Biochemist: The target is dihydroorotate dehydrogenase from Gammaproteobacteria: MPLLIFCTCPDADIAEHLARELVAAKLAACVNILPGVRSVYAWQGAIESAGEHLLLIKSHRERYAELEALLKQLHPYDVPEIIALPIERGSADYLHWMNSCLAID

The starting nanobody, numbered sequentially along its chain, is: QVQLQESGGGLVQPGGSLRLSCAASGFTSGDSTMSWVRQAPGEGREWVSFIAKGDTYTYYADSVKGRFTIARDNVKNTLYLLMDSLKSDDTAVYYCAKIDLFSPGESLGYWGQGTQVTVSS

Here is the predicted structure of the unmutated complex.
């Protein structure tokens, strides 16, 4: 099952570092880095916001546990945002390429 | 109450060195991931370095790699940034920070008041 994983981080250099580590470890096929993300949340009874970068990580269920562990190890937050969605559909050639990057099948 | 206080900034010539200190109180620094973050006038914040809880991992921004070293002294509960081969581009206010999140995404953590580093000829 291919997965799309979201992870936020504080600046562009950390985003690039995390992305490169995940791809080099064959835990992600591709990572898109989105700048200009505003995170809005409730904190201690107030609504706060912060600027961040968003990683869109293309991976697979078989790599998720190691992917999460590596992100937590290399992240400057004690509790980073890491959530996953199943990829319900994708183009066959692209999904095949993803599996080959992750050494699946 | 968690408090962080930076010191050791100042005016230095290019090629010079400084050691920044961050005294921590209200928590054990070694049990947390601790960061050095800098901000130049009119610019956004830049994560310069961080050291993971238990000292298991250190990170350096490419702009400072090979020149800066993060360290901590768990006996003194103090975080350090050793800065060598300083350049004018290193001129900024330097903050130590503990980013402690109870919700997804970046939130306000604990920040010191900052220490000014100025590199000029």
């Amino acid at each position: 099952m291919p997965l799309l994983i979201f992870c936020t981080c504080p600046d562009a250099d950390i985003a690039e570092h995390l992305a490169r580590e995940l791809v080099a470890a064959k835990l992600a096929a591709c990572v898109n880095i989105l700048p200009g993300v505003r995170s809005v949340y409730a904190w201690q009874g107030a609504i706060e916001s912060a600027g961040e970068h968003l990683l869109l990580i293309k991976s697979h269920r078989e790599r998720y546990a190691e992917l999460e562990a590596l992100l937590k190890q290399l992240h400057p937050y004690d509790v980073p945002e890491i959530i996953a969605l199943p990829i319900e559909r994708g183009s066959a050639d692209y999904l095949h390429w993803m599996n080959s990057c992750l050494a699946i099948d | 109450q968690v408090q962080l206080q930076e010191s050791g900034g100042g005016l230095v010539q290019p090629g010079g060195s400084l050691r920044l200190s961050c005294a921590a109180s209200g928590f054990t620094s070694g049990d947390s991931t601790m960061s050095w973050v800098r901000q130049a006038p009119g610019e956004g914040r830049e994560w310069v370095s961080f050291i993971a809880k238990g000292d298991t991992y250190t990170y350096y921004a490419d702009s400072v790699k090979g020149r800066f070293t993060i360290a901590r002294d768990n006996v003194k509960n103090t975080l350090y940034l050793l800065m060598d081969s300083l350049k004018s581009d290193d001129t900024a206010v330097y903050y130590c920070a503990k980013i402690d999140l109870f919700s997804p995404g970046e939130s306000l953590g604990y920040w010191g008041q900052g220490t000014q580093v100025t590199v000029s000829s």

Structural biologist: Every structure and outcome here comes from comparing computer predictions, not from measurement.

Biochemist: The first trial swaps I to A at position 99 and L to G at position 101, in CDR3. The old side chains touch target Y77 and V79, respectively. Does binding get worse or better?

Structural biologist: Better, the prediction says, so this becomes the parent, the design that further swaps build on. A99 meets target D78, while the G101 backbone hydrogen-bonds to target D78 and V79. Binder G105 also gains a backbone bond to target Y77. Smaller side chains probably let the loop's backbone approach.

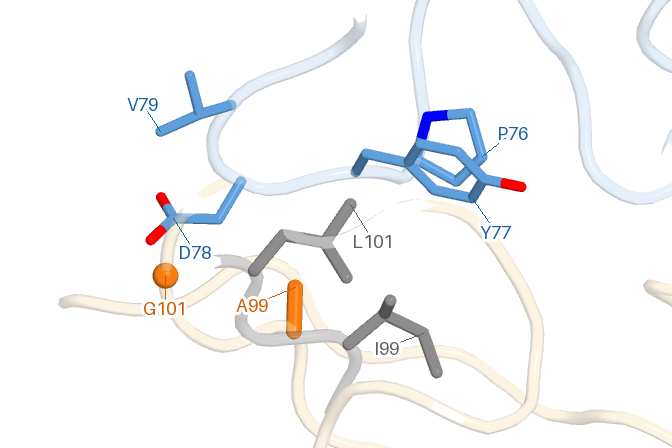
I to A at position 99 and L to G at position 101 near target Y77, D78 and V79, with old side chains gray, new ones orange and target residues blue. Throughout, dashed lines are the polar contacts of just the one model drawn; a bond that most other predictions lack is treated as absent in the text.

Biochemist: Binder F102 rests against target V79. Is binding preserved, improved or reduced following F to P at position 102?

Structural biologist: Improved, as modelled, giving a new parent. Proline only grazes V79, but binder S103 now pairs backbones with that residue and touches target Y77. Proline may usefully constrain the loop.

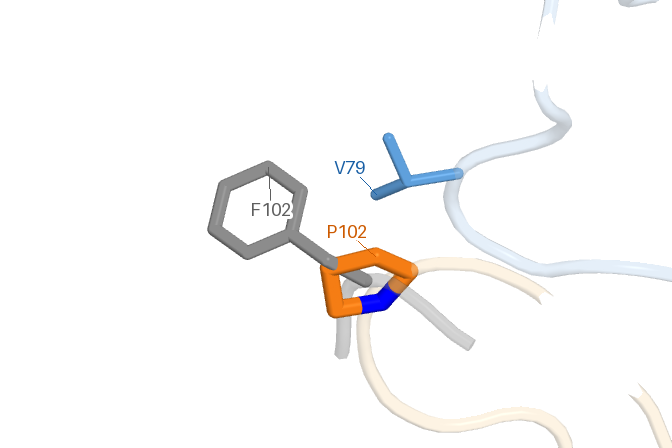
F to P at position 102 beside target V79.

Biochemist: Binder D100 sits near the like-charged target D78, and L108 touches target Y41 and W43. Do D to F at position 100 and L to G at position 108 make the binder less effective?

Structural biologist: Yes, less effective by prediction, so the parent stays. F100 contacts target W43, D78 and V79, but G108 hardly reaches the aromatic rings, and binder G101 loses its bond to D78. Either loss could matter.

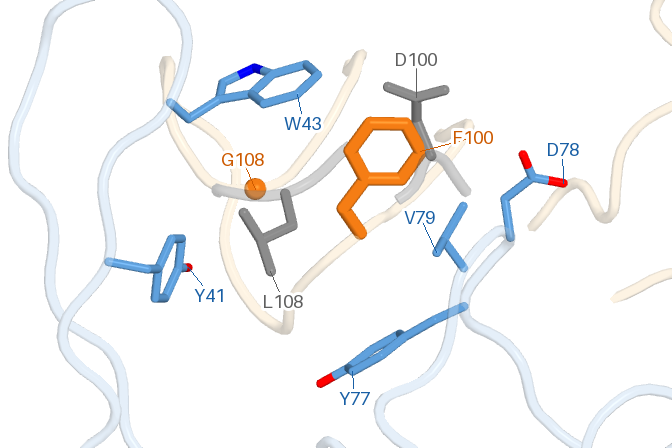
D to F at position 100 and L to G at position 108 near target Y41, W43 and D78, with the old binder overlaid on the new pose.

Biochemist: Binder S103 contacts target Y77 and V79, while S107 hydrogen-bonds to target Y41 and W43. How do S to I at position 103 and S to L at position 107 affect the bound state?

Structural biologist: It is predicted to be destabilised, so both are dropped. I103 lies against target W43, and L107 against target Y41 and E48. Greasy contacts apparently cannot repay the lost hydrogen bonds.

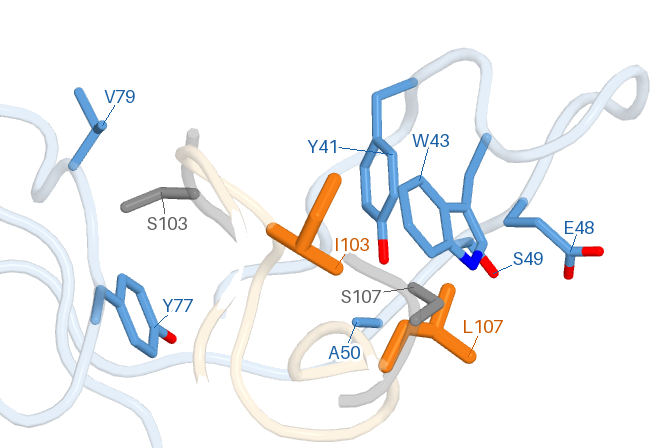
S to I at position 103 and S to L at position 107 near target Y41, W43 and E48.

Biochemist: Take D to Y at position 100, beside target D78, and G to N at position 105, whose backbone bonds to target Y77. Tighter, looser or the same?

Structural biologist: Far looser, as computed, and neither is kept. Y100 touches target D78 and V79, but the backbone bonds from binder positions 101 and 105 disappear. The loop probably loses its close fit.

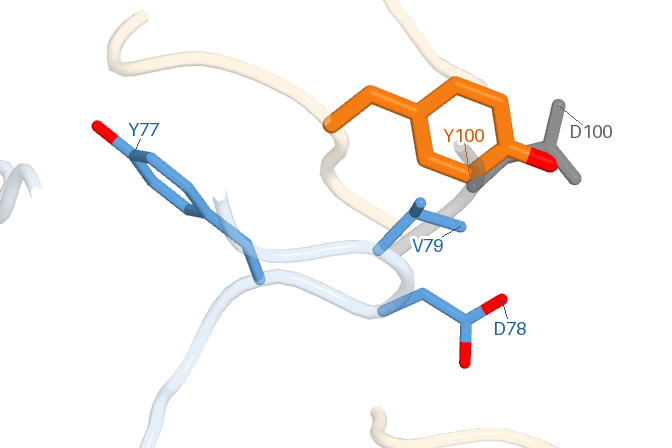
D to Y at position 100 near target Y77, D78 and V79, with the old binder overlaid on the new pose.

Biochemist: T33 in CDR1 touches target P76, and S103 still meets target Y77 and V79. Do T to I at position 33 and S to A at position 103 strengthen binding?

Structural biologist: Yes, stronger binding is predicted, and this becomes the parent. I33 stays on P76, binder P102 and A103 meet target W43, and P104 reaches target Y77. Better nonpolar packing is plausible, though neither swap can be credited alone.

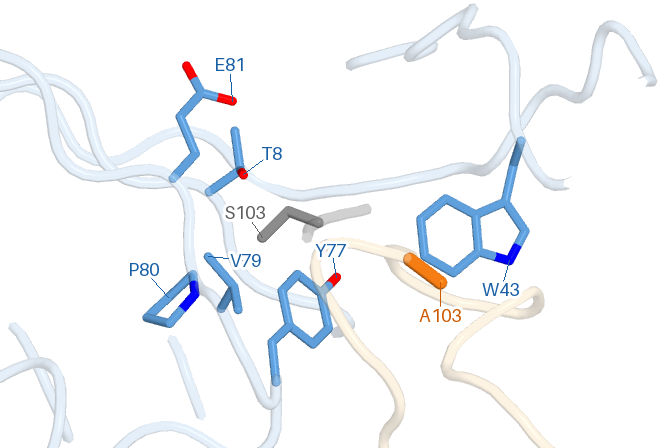
S to A at position 103 near target W43, Y77 and V79.

Biochemist: Y57 in CDR2 hydrogen-bonds to target H17 and touches L74; binder A99 contacts target Y77 and D78. Is binding worse or better with Y to I at position 57 and A to Y at position 99?

Structural biologist: Much worse is the expectation, so the parent stands. I57 touches target Q73 and L74 but cannot bond to H17. Y99 meets target P76 and Y77, where its bulk may displace CDR3.

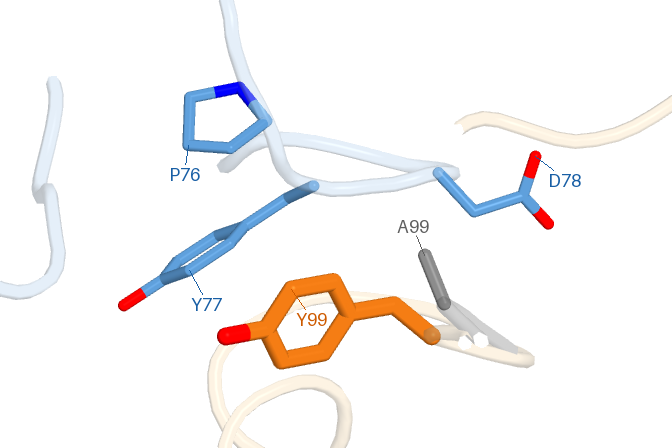
A to Y at position 99 near target P76, Y77 and D78.

Biochemist: Binder D100 now touches target W43, and L108 target Y77. On this parent, do D to F at position 100 and L to G at position 108 preserve, improve or reduce binding?

Structural biologist: Predicted binding is preserved, and the parent stays. F100 keeps the W43 contact, while G108 has no stable partner. This time binder G101 retains its bond to target D78, perhaps explaining the tolerance.

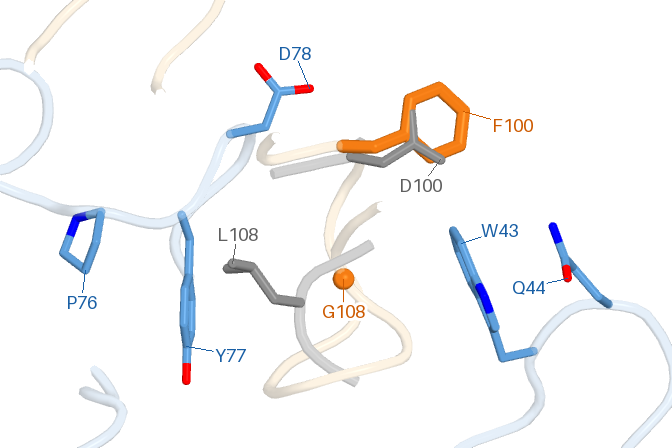
D to F at position 100 and L to G at position 108 near target W43, Y77 and D78.

Biochemist: Binder S107 hydrogen-bonds to target Y41 and E48, with L108 against target Y77. Do S to N at position 107 and L to G at position 108 make the binder less effective?

Structural biologist: No, about equally effective in the model, and neither is adopted. G108 merely brushes target Y41, but N107 bonds to the backbone of target S49, possibly compensating.

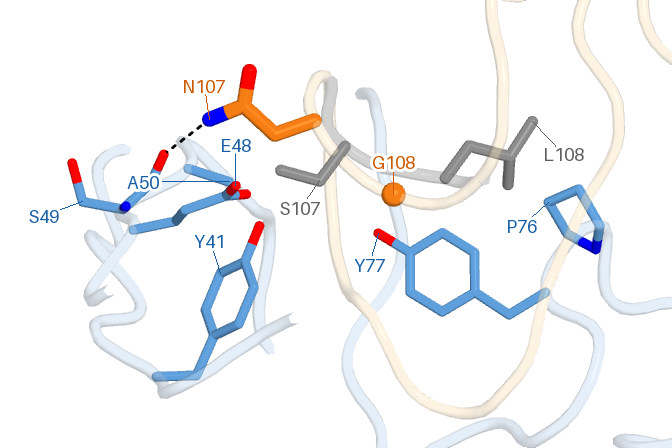
S to N at position 107 and L to G at position 108 near target Y41, E48, S49 and Y77.

Biochemist: How does D to F at position 100 alone, next to target W43 and D78, affect the bound state?

Structural biologist: The modelled complex is greatly destabilised, so aspartate stays. F100 touches both residues, but target D78 trades its salt bridge with binder K53 for one with K98 and loses its bond to binder G101. The K98 bridge and G101 loss accompany every setback at position 100, suggesting a costly rearrangement.

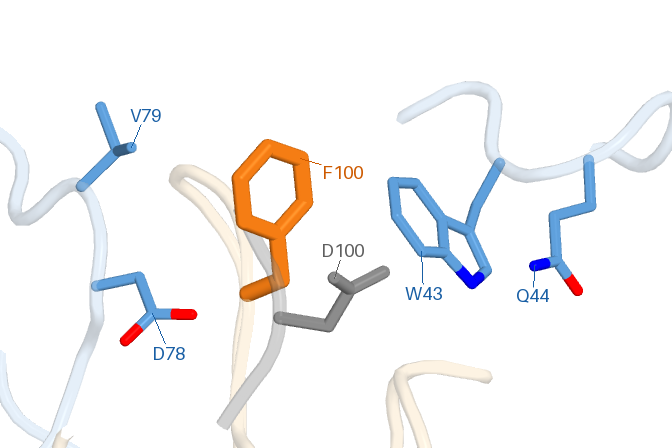
D to F at position 100 near target W43, D78 and V79.

Biochemist: Consider A to S at position 52, which grazes target Q73 from CDR2, with L to G at position 108, on target Y77. Tighter, looser or the same?

Structural biologist: About the same by prediction, leaving the parent unchanged. Neither new residue holds a target contact, so the old contacts seem dispensable.

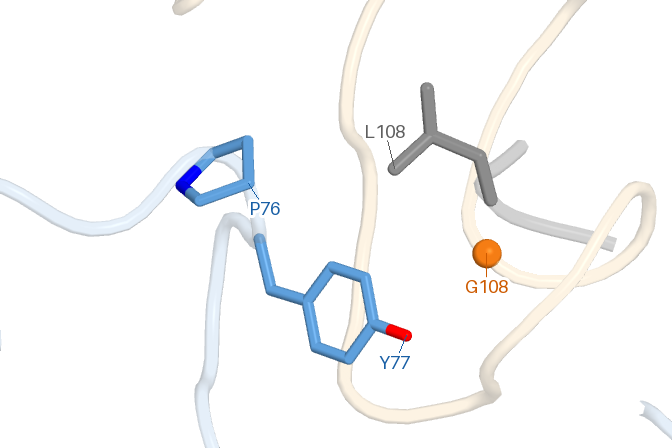
L to G at position 108 near target P76 and Y77.

Biochemist: Binder I33 touches target P76; E106 touches target A50 and bonds to the target's G51 backbone. Do I to L at position 33 and E to V at position 106 bring stronger binding?

Structural biologist: No, predicted binding weakens, and both are discarded. L33 still meets P76, but V106 only skims target Y41, and binder S107 loses its bond there. The G51 bond also vanishes in neutral trials, so wider loop loosening may matter more.

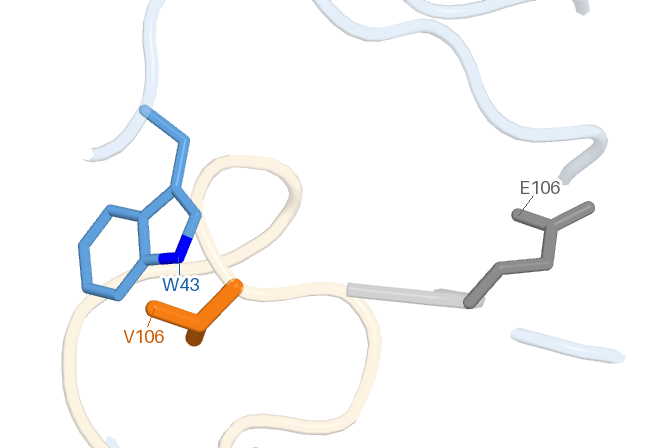
E to V at position 106 with target W43, the old binder overlaid on the new pose.

Biochemist: What about A to H at position 52, just reaching target Q73, and A to H at position 99, against target Y77 and D78? Worse or better?

Structural biologist: Worse, as modelled, so the alanines stay. H52 bonds to the backbones of target K72, Q73 and H75, but H99 makes little contact, and binder residues 102 to 104 lose packing. Bulk at 99 may again unsettle CDR3.

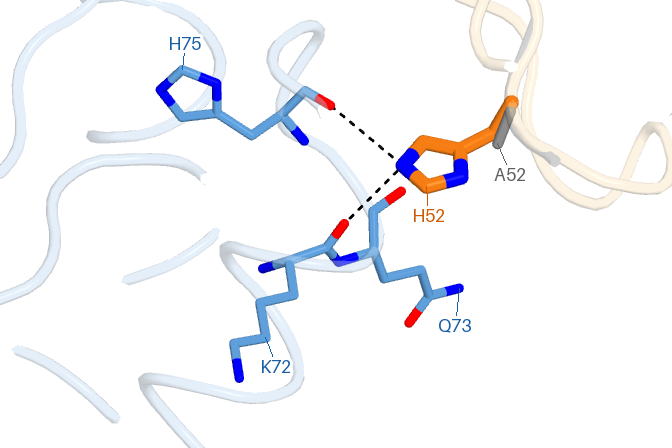
A to H at position 52 near target K72, Q73 and H75.

Biochemist: Binder P102 lies against target W43 and V79. Is binding preserved, improved or reduced following P to G at position 102?

Structural biologist: Reduced, in the prediction, so proline remains. Glycine scarcely reaches W43, and probably sacrifices rigidity along with packing.

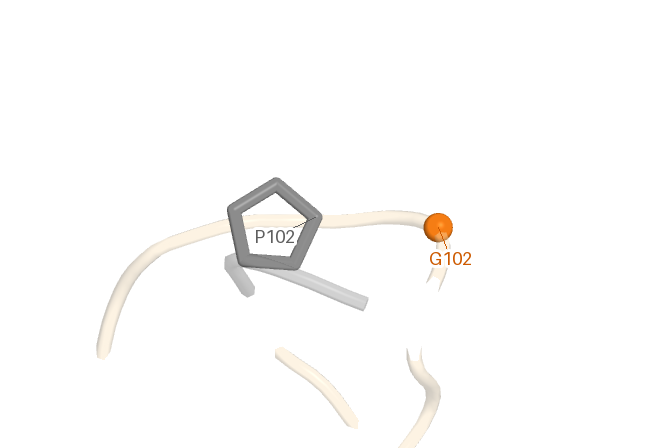
P to G at position 102, with the old binder overlaid on the new pose and no target residue close enough to draw.

Biochemist: F50 in CDR2 covers target L74, H75 and P76. Does F to Q at position 50, with P to L at position 102 by target W43 and V79, make the binder less effective?

Structural biologist: Yes, far less effective, as computed, and neither is kept. No reliable bound arrangement emerges, so contacts cannot explain the result or separate the swaps.

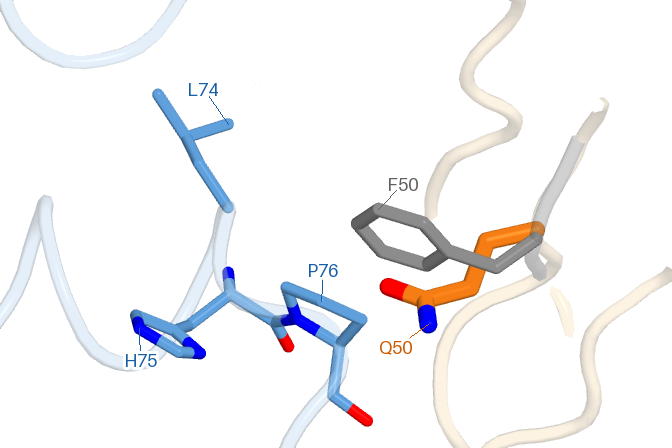
F to Q at position 50 near target L74, H75 and P76, with the variant overlaid on the parent's pose.

Biochemist: K53 in CDR2 forms a salt bridge with target D78, and A103 touches target W43. How do K to L at position 53 and A to F at position 103 affect the bound state?

Structural biologist: It is expected to be destabilised, so the parent holds. L53 finds no lasting partner, F103 moves to target Y41, and binder G105 loses its bond to target Y77. Lost charge or added bulk could be responsible.

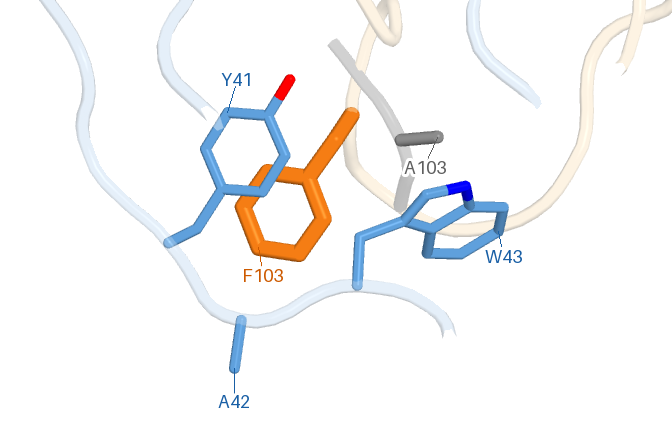
A to F at position 103 near target Y41, A42 and W43.

Biochemist: And F to Y at position 50, over target L74, H75 and P76: tighter, looser or the same?

Structural biologist: About the same, as predicted, so phenylalanine stays. Y50 contacts target I14, H75 and P76 and bonds to the L74 backbone. The shared aromatic ring probably does most of the work.

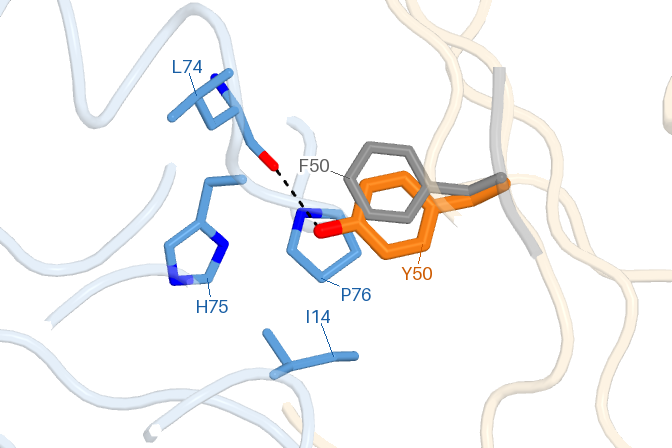
F to Y at position 50 near target I14, L74, H75 and P76.

Biochemist: Which design is best overall?

Structural biologist: The sixth trial's, carrying I33, A99, G101, P102 and A103. It is predicted to bind far better than the start, with a confidently modelled interface: QVQLQESGGGLVQPGGSLRLSCAASGFTSGDSIMSWVRQAPGEGREWVSFIAKGDTYTYYADSVKGRFTIARDNVKNTLYLLMDSLKSDDTAVYYCAKADGPAPGESLGYWGQGTQVTVSS

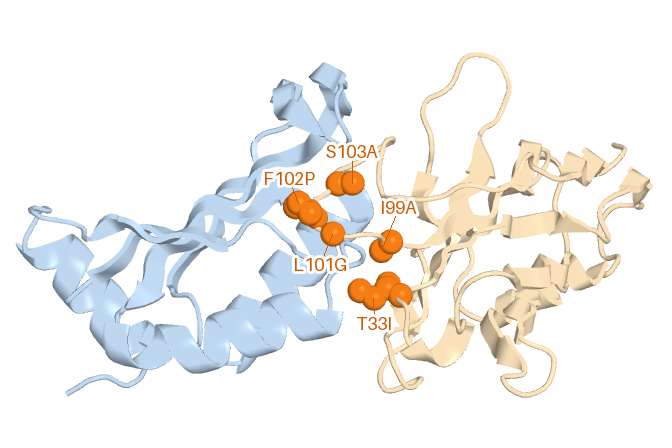
The final complex, with the target pale blue, the binder pale orange and changed side chains as orange spheres.

Biochemist: What does this target want from a binder?

Structural biologist: The predictions favor a CDR3 whose backbone lies close to target Y77, D78 and V79, with small residues at 99 and 103, glycines at 101 and 105, and proline at 102. They favor keeping binder D100 despite the nearby like charge, and K53 to pair with target D78.

Elsewhere, the favored design puts nonpolar I33 and an aromatic ring at 50 against target P76, with binder W47, Y57 and Y59 covering target I14, H17 and L74. Position 108 appears tolerant. The predictions discourage bulk at 99 or 103, glycine at 102, and trading hydrogen-bonding side chains for greasy ones, although much of that evidence comes from paired swaps.